# Reading a minibinder's interface with an NTF2 family protein

Our target is a nuclear transport factor 2 (NTF2) family protein from Nocardia vinacea: MKSDSKVLDADRARRAAMVGADIGVLEQLLADDLVLVHASARVDTKETLLSAIKSGAVNYLSIDTSDESCRYLGDNVAVLSGVSAVSAEVDGSVLALTNRFVIAWHRTEKGWQAVHWQSTGLRQKPR

Our starting design is a minibinder of 63 residues: SGEEKLYVPGLSKEDNEKAERMIRKLAKKKGVDANDLIRVASRLPARNAEETYYLLLKAYFVA

Co-folded model of the target and the binder:
């Protein structure tokens, strides 16, 4: 069994749960103290992210990742990075967004949970 | 008061006013702070009110 596959499985489940608006799965995969920093510098918490999905303020249609890299810092911290291509509906508009992302995952008794999620625009990646 | 005013450099007064009306309507509809939306929108280079609104939706709501 490849050890990094469990974090990649957790991230795949996060993407699917966001698309399916599966709040129960997201409750398990997101740390209670999650910080999400959008590419715009706006900050979400776990609660504001879930509220937006639950209410339909944002409706994620697809989330595909590529160029993934996962670094383990001991047994219980994994830093996952890559490129995320998102399609979402907001206020009747279908939008497409591509970011570089970094998600720090923390391994707990409940499994892997995302604790910090940072996004940035593609042009801010390698010089 | 504490009400922000939208100013996107390069937009006409009419386009800024139109975009601000659209943004305030969005804020009320979504239950979010209009000032937060306006601050984000003011940083987005855009050619007209419709583009300002589109870029704002991506910048504010989509992870």
């Amino acid at each position: 069994m490849k050890s990094d596959s469990k974090v990649l499985d957790a991230d795949r489940a996060r993407r699917a749960a966001m698309v399916g608006a599966d709040i129960g799965v997201l409750e398990q995969l997101l740390a209670d103290d999650l910080v999400l920093v959008h590419a715009s510098a706006r900050v979400d918490t776990k609660e504001t992210l879930l509220s937006a999905i639950k209410s339909g303020a944002v409706n994620y249609l697809s989330i595909d990742t590529s160029d993934e890299s996962c670094r383990y810092l001991g047994d219980n911290v994994a830093v996952l990075s890559g490129v995320s291509a998102v399609s979402a509906e907001v206020d009747g508009s279908v939008l497409a967004l591509t970011n570089r992302f970094v998600i720090a995952w923390h391994r707990t008794e409940k499994g892997w949970q995302a604790v910090h999620w940072q996004s940035t625009g593609l042009r801010q990646k390698p010089r | 008061s504490g009400e922000e005013k939208l100013y996107v450099p390069g937009l006409s007064k009419e386009d800024n006013e139109k975009a601000e009306r659209m943004i305030r309507k969005l804020a009320k509809k979504k239950g979010v702070d209009a000032n937060d939306l306006i601050r984000v929108a003011s940083r987005l280079p855009a050619r007209n009110a419709e583009e300002t609104y589109y870029l704002l939706l991506k910048a504010y709501f989509v992870a």

The site is built mostly from strands and loops. The target offers a hydrophobic surface of V86, A88, V90, L95 and L97, with acidic D91 at its edge, a more polar stretch from H38 to R42, and the aromatic Y60 and W117. The binder meets it with helix 3, the tail residues V62 and A63, and part of helix 1.

All structures and outcomes, whether gains, losses or ties, are computational predictions, not measurements. Each step edits the best design so far, which we call the baseline.

## Helix 3 and the tail

We begin with F61Y, which ranks far worse. The binder's F61 rests against target V90, and with a hydroxyl added to the ring, the calculation finds no reliable placement for the binder. The contacts do not tell us why.

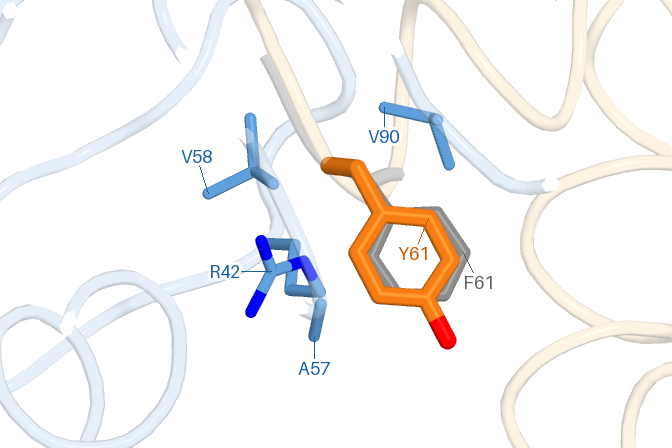
F61Y, with the old side chain in gray, the new in orange, and target R42, A57, V58 and V90 in blue. Each close-up shows one of several predicted models, with close polar atoms joined by dashes; the description keeps to bonds found in a majority of the models.

Next comes E51D+Y53K, and predicted binding is reduced. E51 has no stable partner, whereas D51 pairs with target R127, and K53 turns the tyrosine's hydrogen bond to target D91 into a salt bridge. But binder R47 now sits near the like-charged R127, and binder L57 leaves target V90. Such costs may outweigh the new charge pairs.

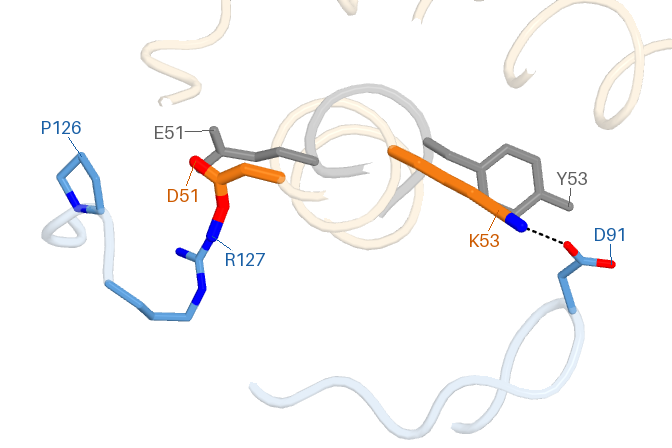
E51D+Y53K beside target D91, P126 and R127.

L57F+Y60W+A63S is strongly disfavored by the calculation. In the baseline, L57 lies against target V90 and D91, binder Y60 against target R42, and A63 against target W117. With two larger side chains and a more polar tip, no dependable complex emerges, and we cannot apportion the blame.

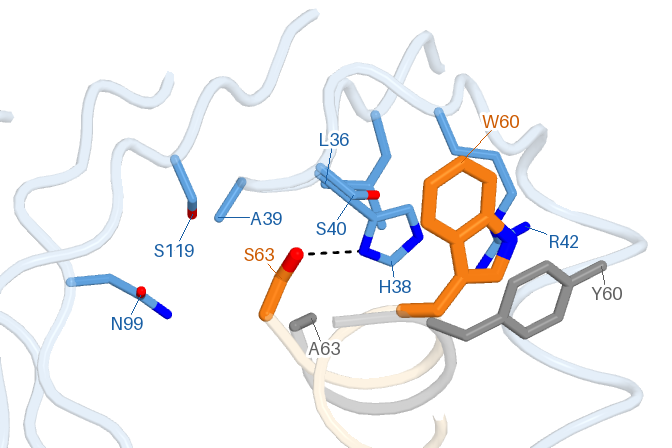
Y60W and A63S among target residues including H38, S40, R42 and N99.

Now take A63L alone: it ranks worse. The alanine touches target W117 and hydrogen bonds through its backbone to target Y60. Leucine reaches target M18, L36, Y60 and W117, while its backbone bonds to target A39 and N99 instead. Perhaps fitting the extra bulk pushes the tail into a poorer position.

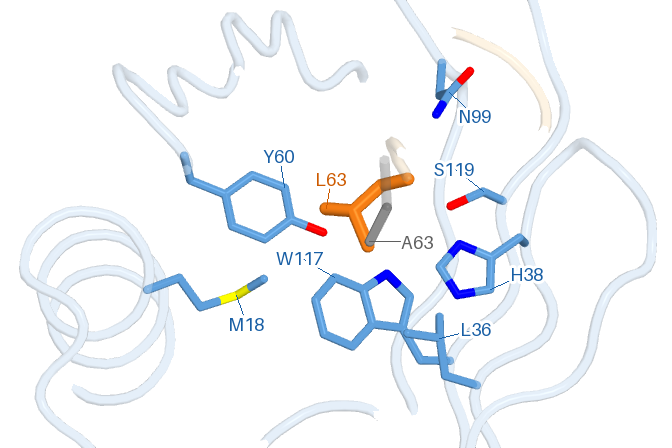
A63L with target residues including M18, L36, Y60 and W117.

With K29E+V62N, predicted binding is sharply reduced, and the binder's position becomes uncertain. K29 normally forms a salt bridge with target D91, and V62 nestles among target V86, A88 and L97. Reversing that charge or putting an amide on that greasy patch could each be costly.

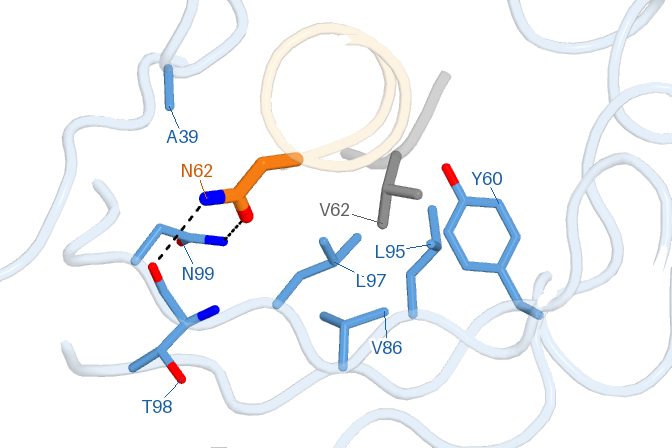
V62N with target residues including Y60, V86 and L97.

## Around the target's V90, D91 and L95

Y54F+F61L ranks far worse, leaving no trustworthy complex to inspect. The binder's Y54, which covers target L95, gives up its hydroxyl, while position 61 gives up its ring beside target V90. This step cannot separate the two.

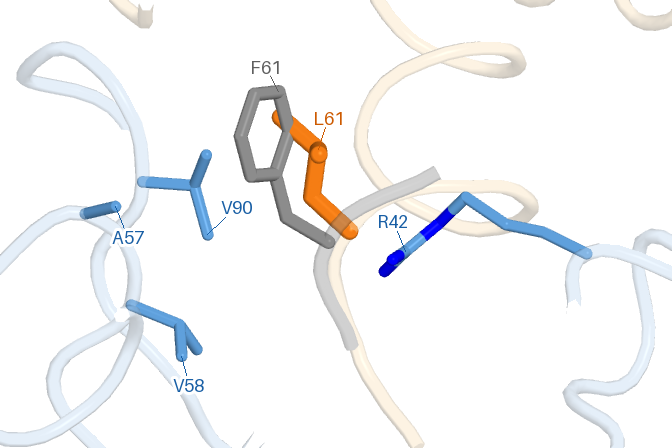
F61L near target R42, A57, V58 and V90.

Our next edit, L57V, is disfavored by the calculation. Leucine touches target V90 and D91, while valine touches V90 and L95. A shorter, beta-branched residue may fill this space less well, and it generally suits a helix less.

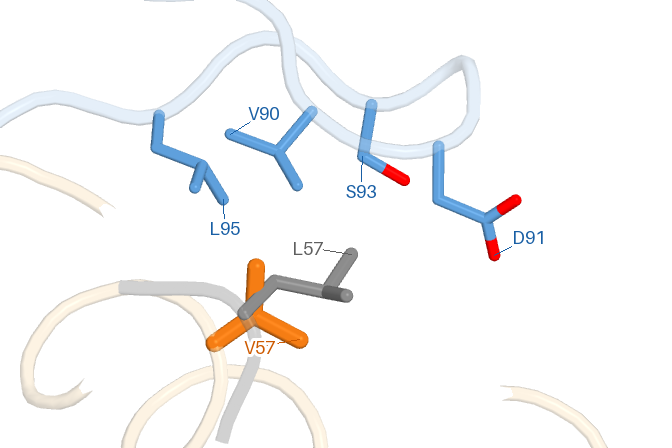
L57V facing target V90, D91, S93 and L95.

What about K30R+E51D+Y53K? Predicted binding is reduced. K30 leans on target A57 and D91; arginine leaves D91 and adds a hydrogen bond to the A57 backbone. D51 and K53 again pair with target R127 and D91. Meanwhile binder A63 lets go of target Y60 and W117, which may cost more than those bonds return.

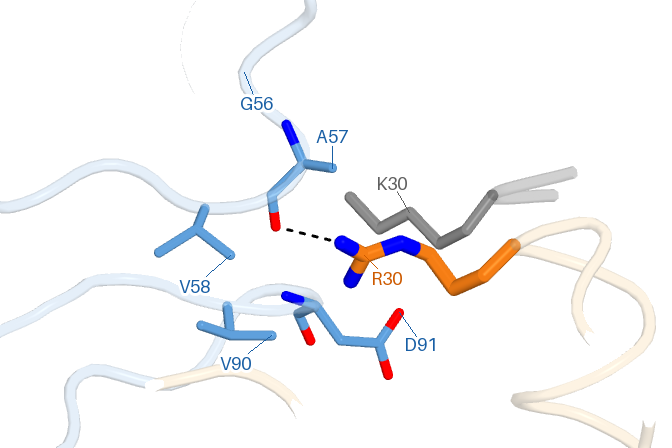
K30R beside target G56, A57, V58, V90 and D91.

Y54L+L57E+A63Q ranks far below the baseline, with no credible binding geometry. It removes a ring from target L95, puts an acid where leucine meets target V90 and D91, and enlarges the tip beside target W117. Repulsion from D91 is one plausible contributor.

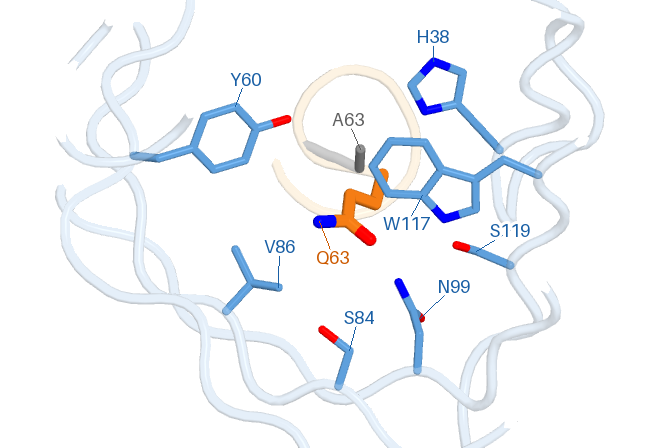
A63Q among target residues including H38, Y60, N99 and W117.

For K30R+Y53Q+F61Y, predicted binding is greatly reduced. The original residues engage target A57, D91 and V90, but the variant is too uncertain for us to read new contacts. F61Y alone has the same effect on this baseline, so it may be sufficient here.

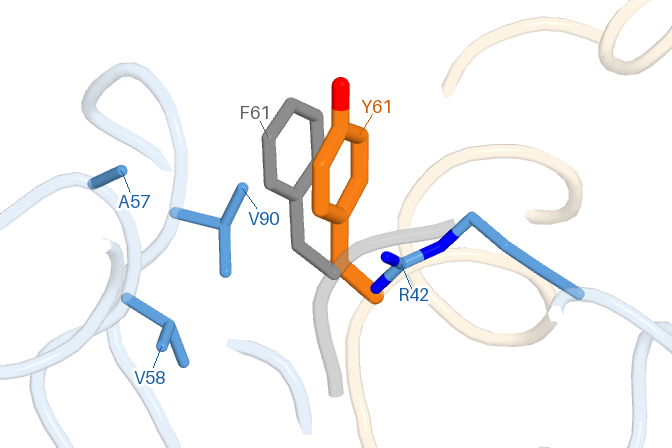
F61Y with target R42, A57, V58 and V90.

K30E+A59I+Y60F is heavily disfavored, and the binder finds no settled position. Residue 30 brings a negative charge near target D91. The other edits alter residues whose backbones hydrogen bond to target S40 and R42, so either charge or shape could be responsible.

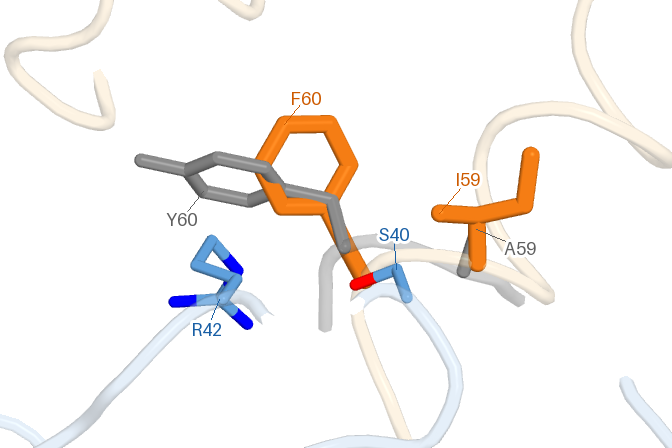
A59I and Y60F next to target S40 and R42.

Now F61L by itself: it ranks far worse, again without a reliable complex. Leucine is still hydrophobic, so the surface at target V90 seems to prefer an aromatic ring. This edit could also account for the earlier Y54F+F61L result.

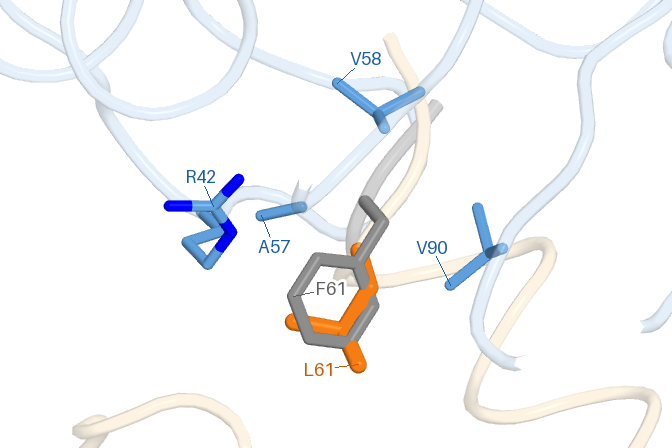
F61L laid onto the earlier design's pose, with target R42, A57, V58 and V90.

Y53H+Y54L+L57M reduces predicted binding steeply. These positions supply the baseline's hydrogen bond to target D91 and packing against target L95 and V90. Changing them together leaves no clear arrangement and no single culprit.

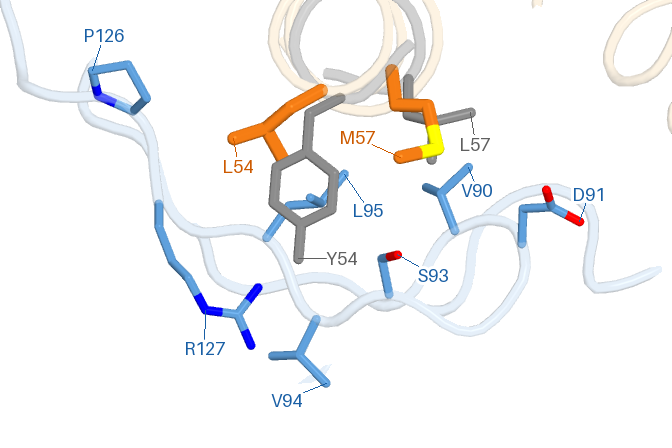
Y54L and L57M with target residues including V90, D91 and L95.

With Y7S+L57M, predicted binding is essentially unchanged, so the starting design remains our baseline. Position 7, in a binder loop, makes no lasting target contact either way. Methionine keeps target V90 and trades D91 for L95. That suggests L57M alone does not explain the previous step.

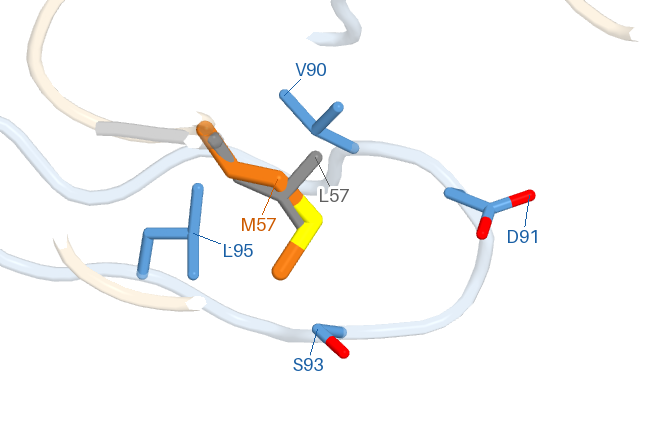
L57M against target V90, D91, S93 and L95.

## The target's S40 loop and the sides of helix 3

K30R+Y53K+A59E ranks better and becomes the baseline. R30 adds a hydrogen bond to the backbone of target A57, and K53 replaces a hydrogen bond to target D91 with a salt bridge. E59 keeps alanine's backbone link to target S40, adds backbone-to-backbone bonding, and packs against that serine. Binder A63 also reaches target L36.

Recall that K30R+Y53K is disfavored when combined with E51D. The difference therefore lies in adding A59E, keeping E51, or both.

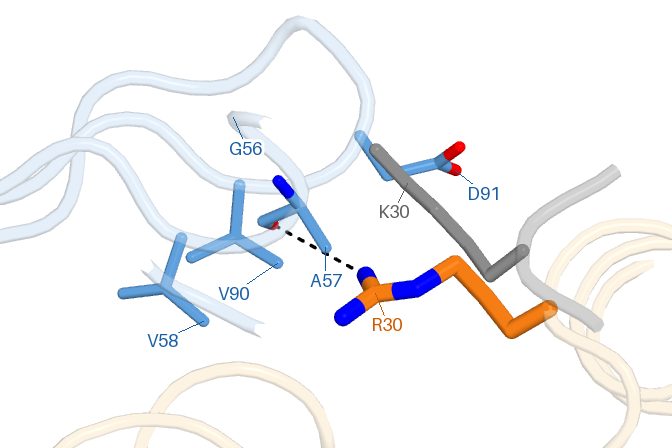
K30R with target G56, A57, V58, V90 and D91.

From this baseline, Y54V+L57Q+F61E is strongly disfavored and yields no convincing complex. The old side chains cover target L95, D91 and V90. Making them smaller, polar or charged plausibly strips helix 3 of its hydrophobic face.

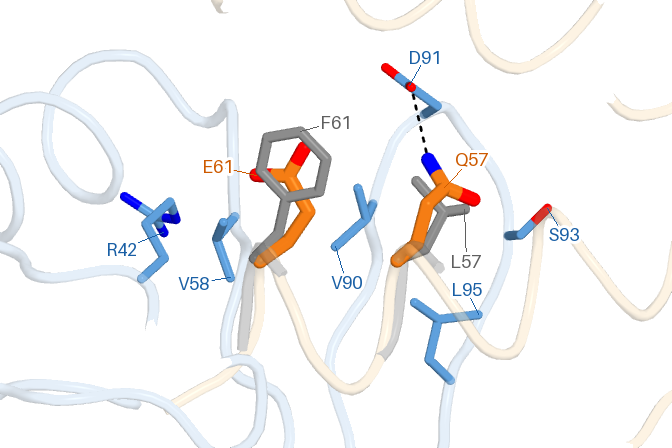
L57Q and F61E near target residues including R42, V90, D91 and L95.

## The supporting helices and the V90 surface

L37A improves predicted binding, and we carry it forward. Neither leucine nor alanine at this helix 2 position holds a target contact. Elsewhere, binder R43 loses a hydrogen bond to the backbone of target S40, and F61 eases away from target V90. The contacts do not explain the gain.

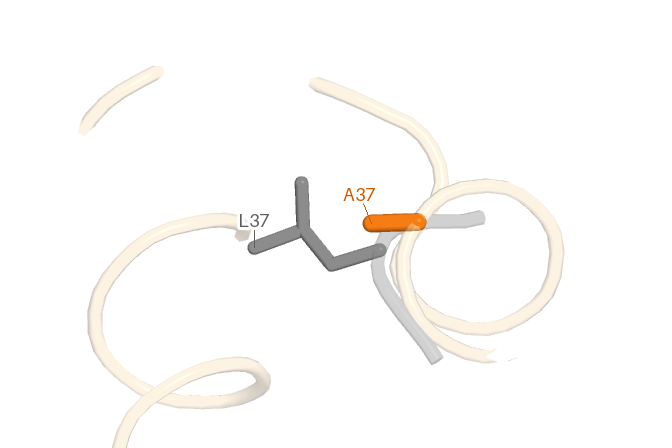
L37A, with no target residue close enough to be drawn.

We then try L57M alone, and it ranks about level, so leucine stays. Leucine here touches target V90, D91 and L95; methionine keeps V90 and L95, and binder F61 returns to V90. Either of these flexible hydrophobic side chains appears to serve.

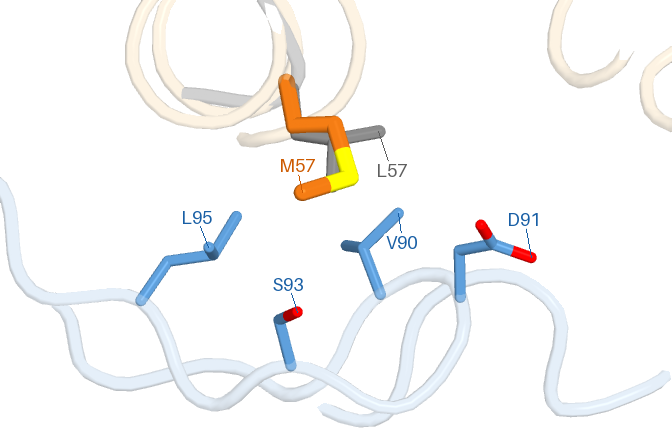
L57M alongside target V90, D91, S93 and L95.

L26V+F61Y is favored by the calculation and becomes the baseline. In helix 1, V26 touches target D91 as leucine does. F61 only grazes its target neighbors, whereas Y61 settles against target V90. Binder Y54 gains a hydrogen bond to the backbone of target A96, and V62 gains packing on target Y60 while losing its backbone bond to target H38.

Remember that F61Y ranks far worse on the starting design. L26V, the edits already carried forward, or both may make room for the hydroxyl, but we cannot credit either new edit alone.

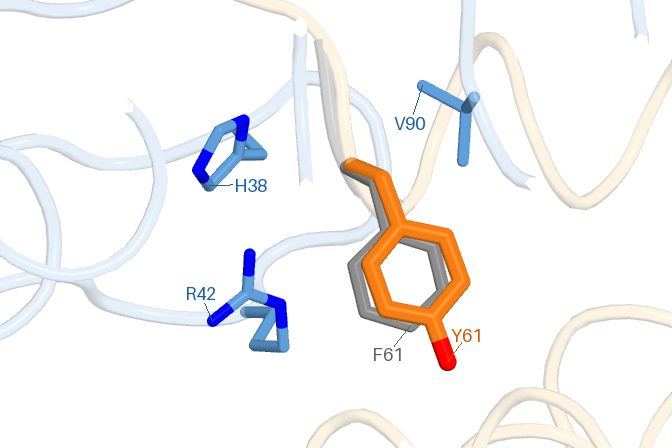
F61Y near target H38, R42 and V90.

## The interface as a whole

Our best design carries L26V+K30R+L37A+Y53K+A59E+F61Y. It ranks far better than the start, and its interface is predicted with confidence.

Here is its sequence: SGEEKLYVPGLSKEDNEKAERMIRKVAKKRGVDANDAIRVASRLPARNAEETKYLLLKEYYVA

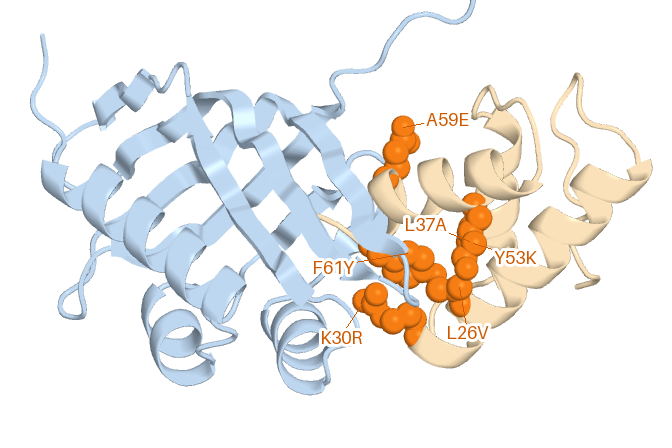
The whole final complex, with the target in pale blue, the binder in pale orange, and side chains that differ from the start as orange spheres.

So what does this target want? The predictions favor a hydrophobic face on helix 3, with binder Y54, L57 and K58 spread over target V90, L95 and L97. Position 57 takes leucine or methionine in preference to valine. Position 61 wants an aromatic ring, with the choice of phenylalanine or tyrosine depending on the rest of the binder. In the tail, the favored designs keep V62 against target V86, A88 and L97, and a small A63 beside target W117.

Around that core, the predictions favor K53 paired with target D91, R30 against target A57, and E59 on target S40, though only as a tested set. In the final model, E59 also pairs with target R123, while binder Y60 holds target R42.

The predictions argue against losing the ring at 61 or adding bulk at 63. Less certainly, since these come only in combined edits, they discourage acids near target D91, a polar residue at 62, and aspartate at 51.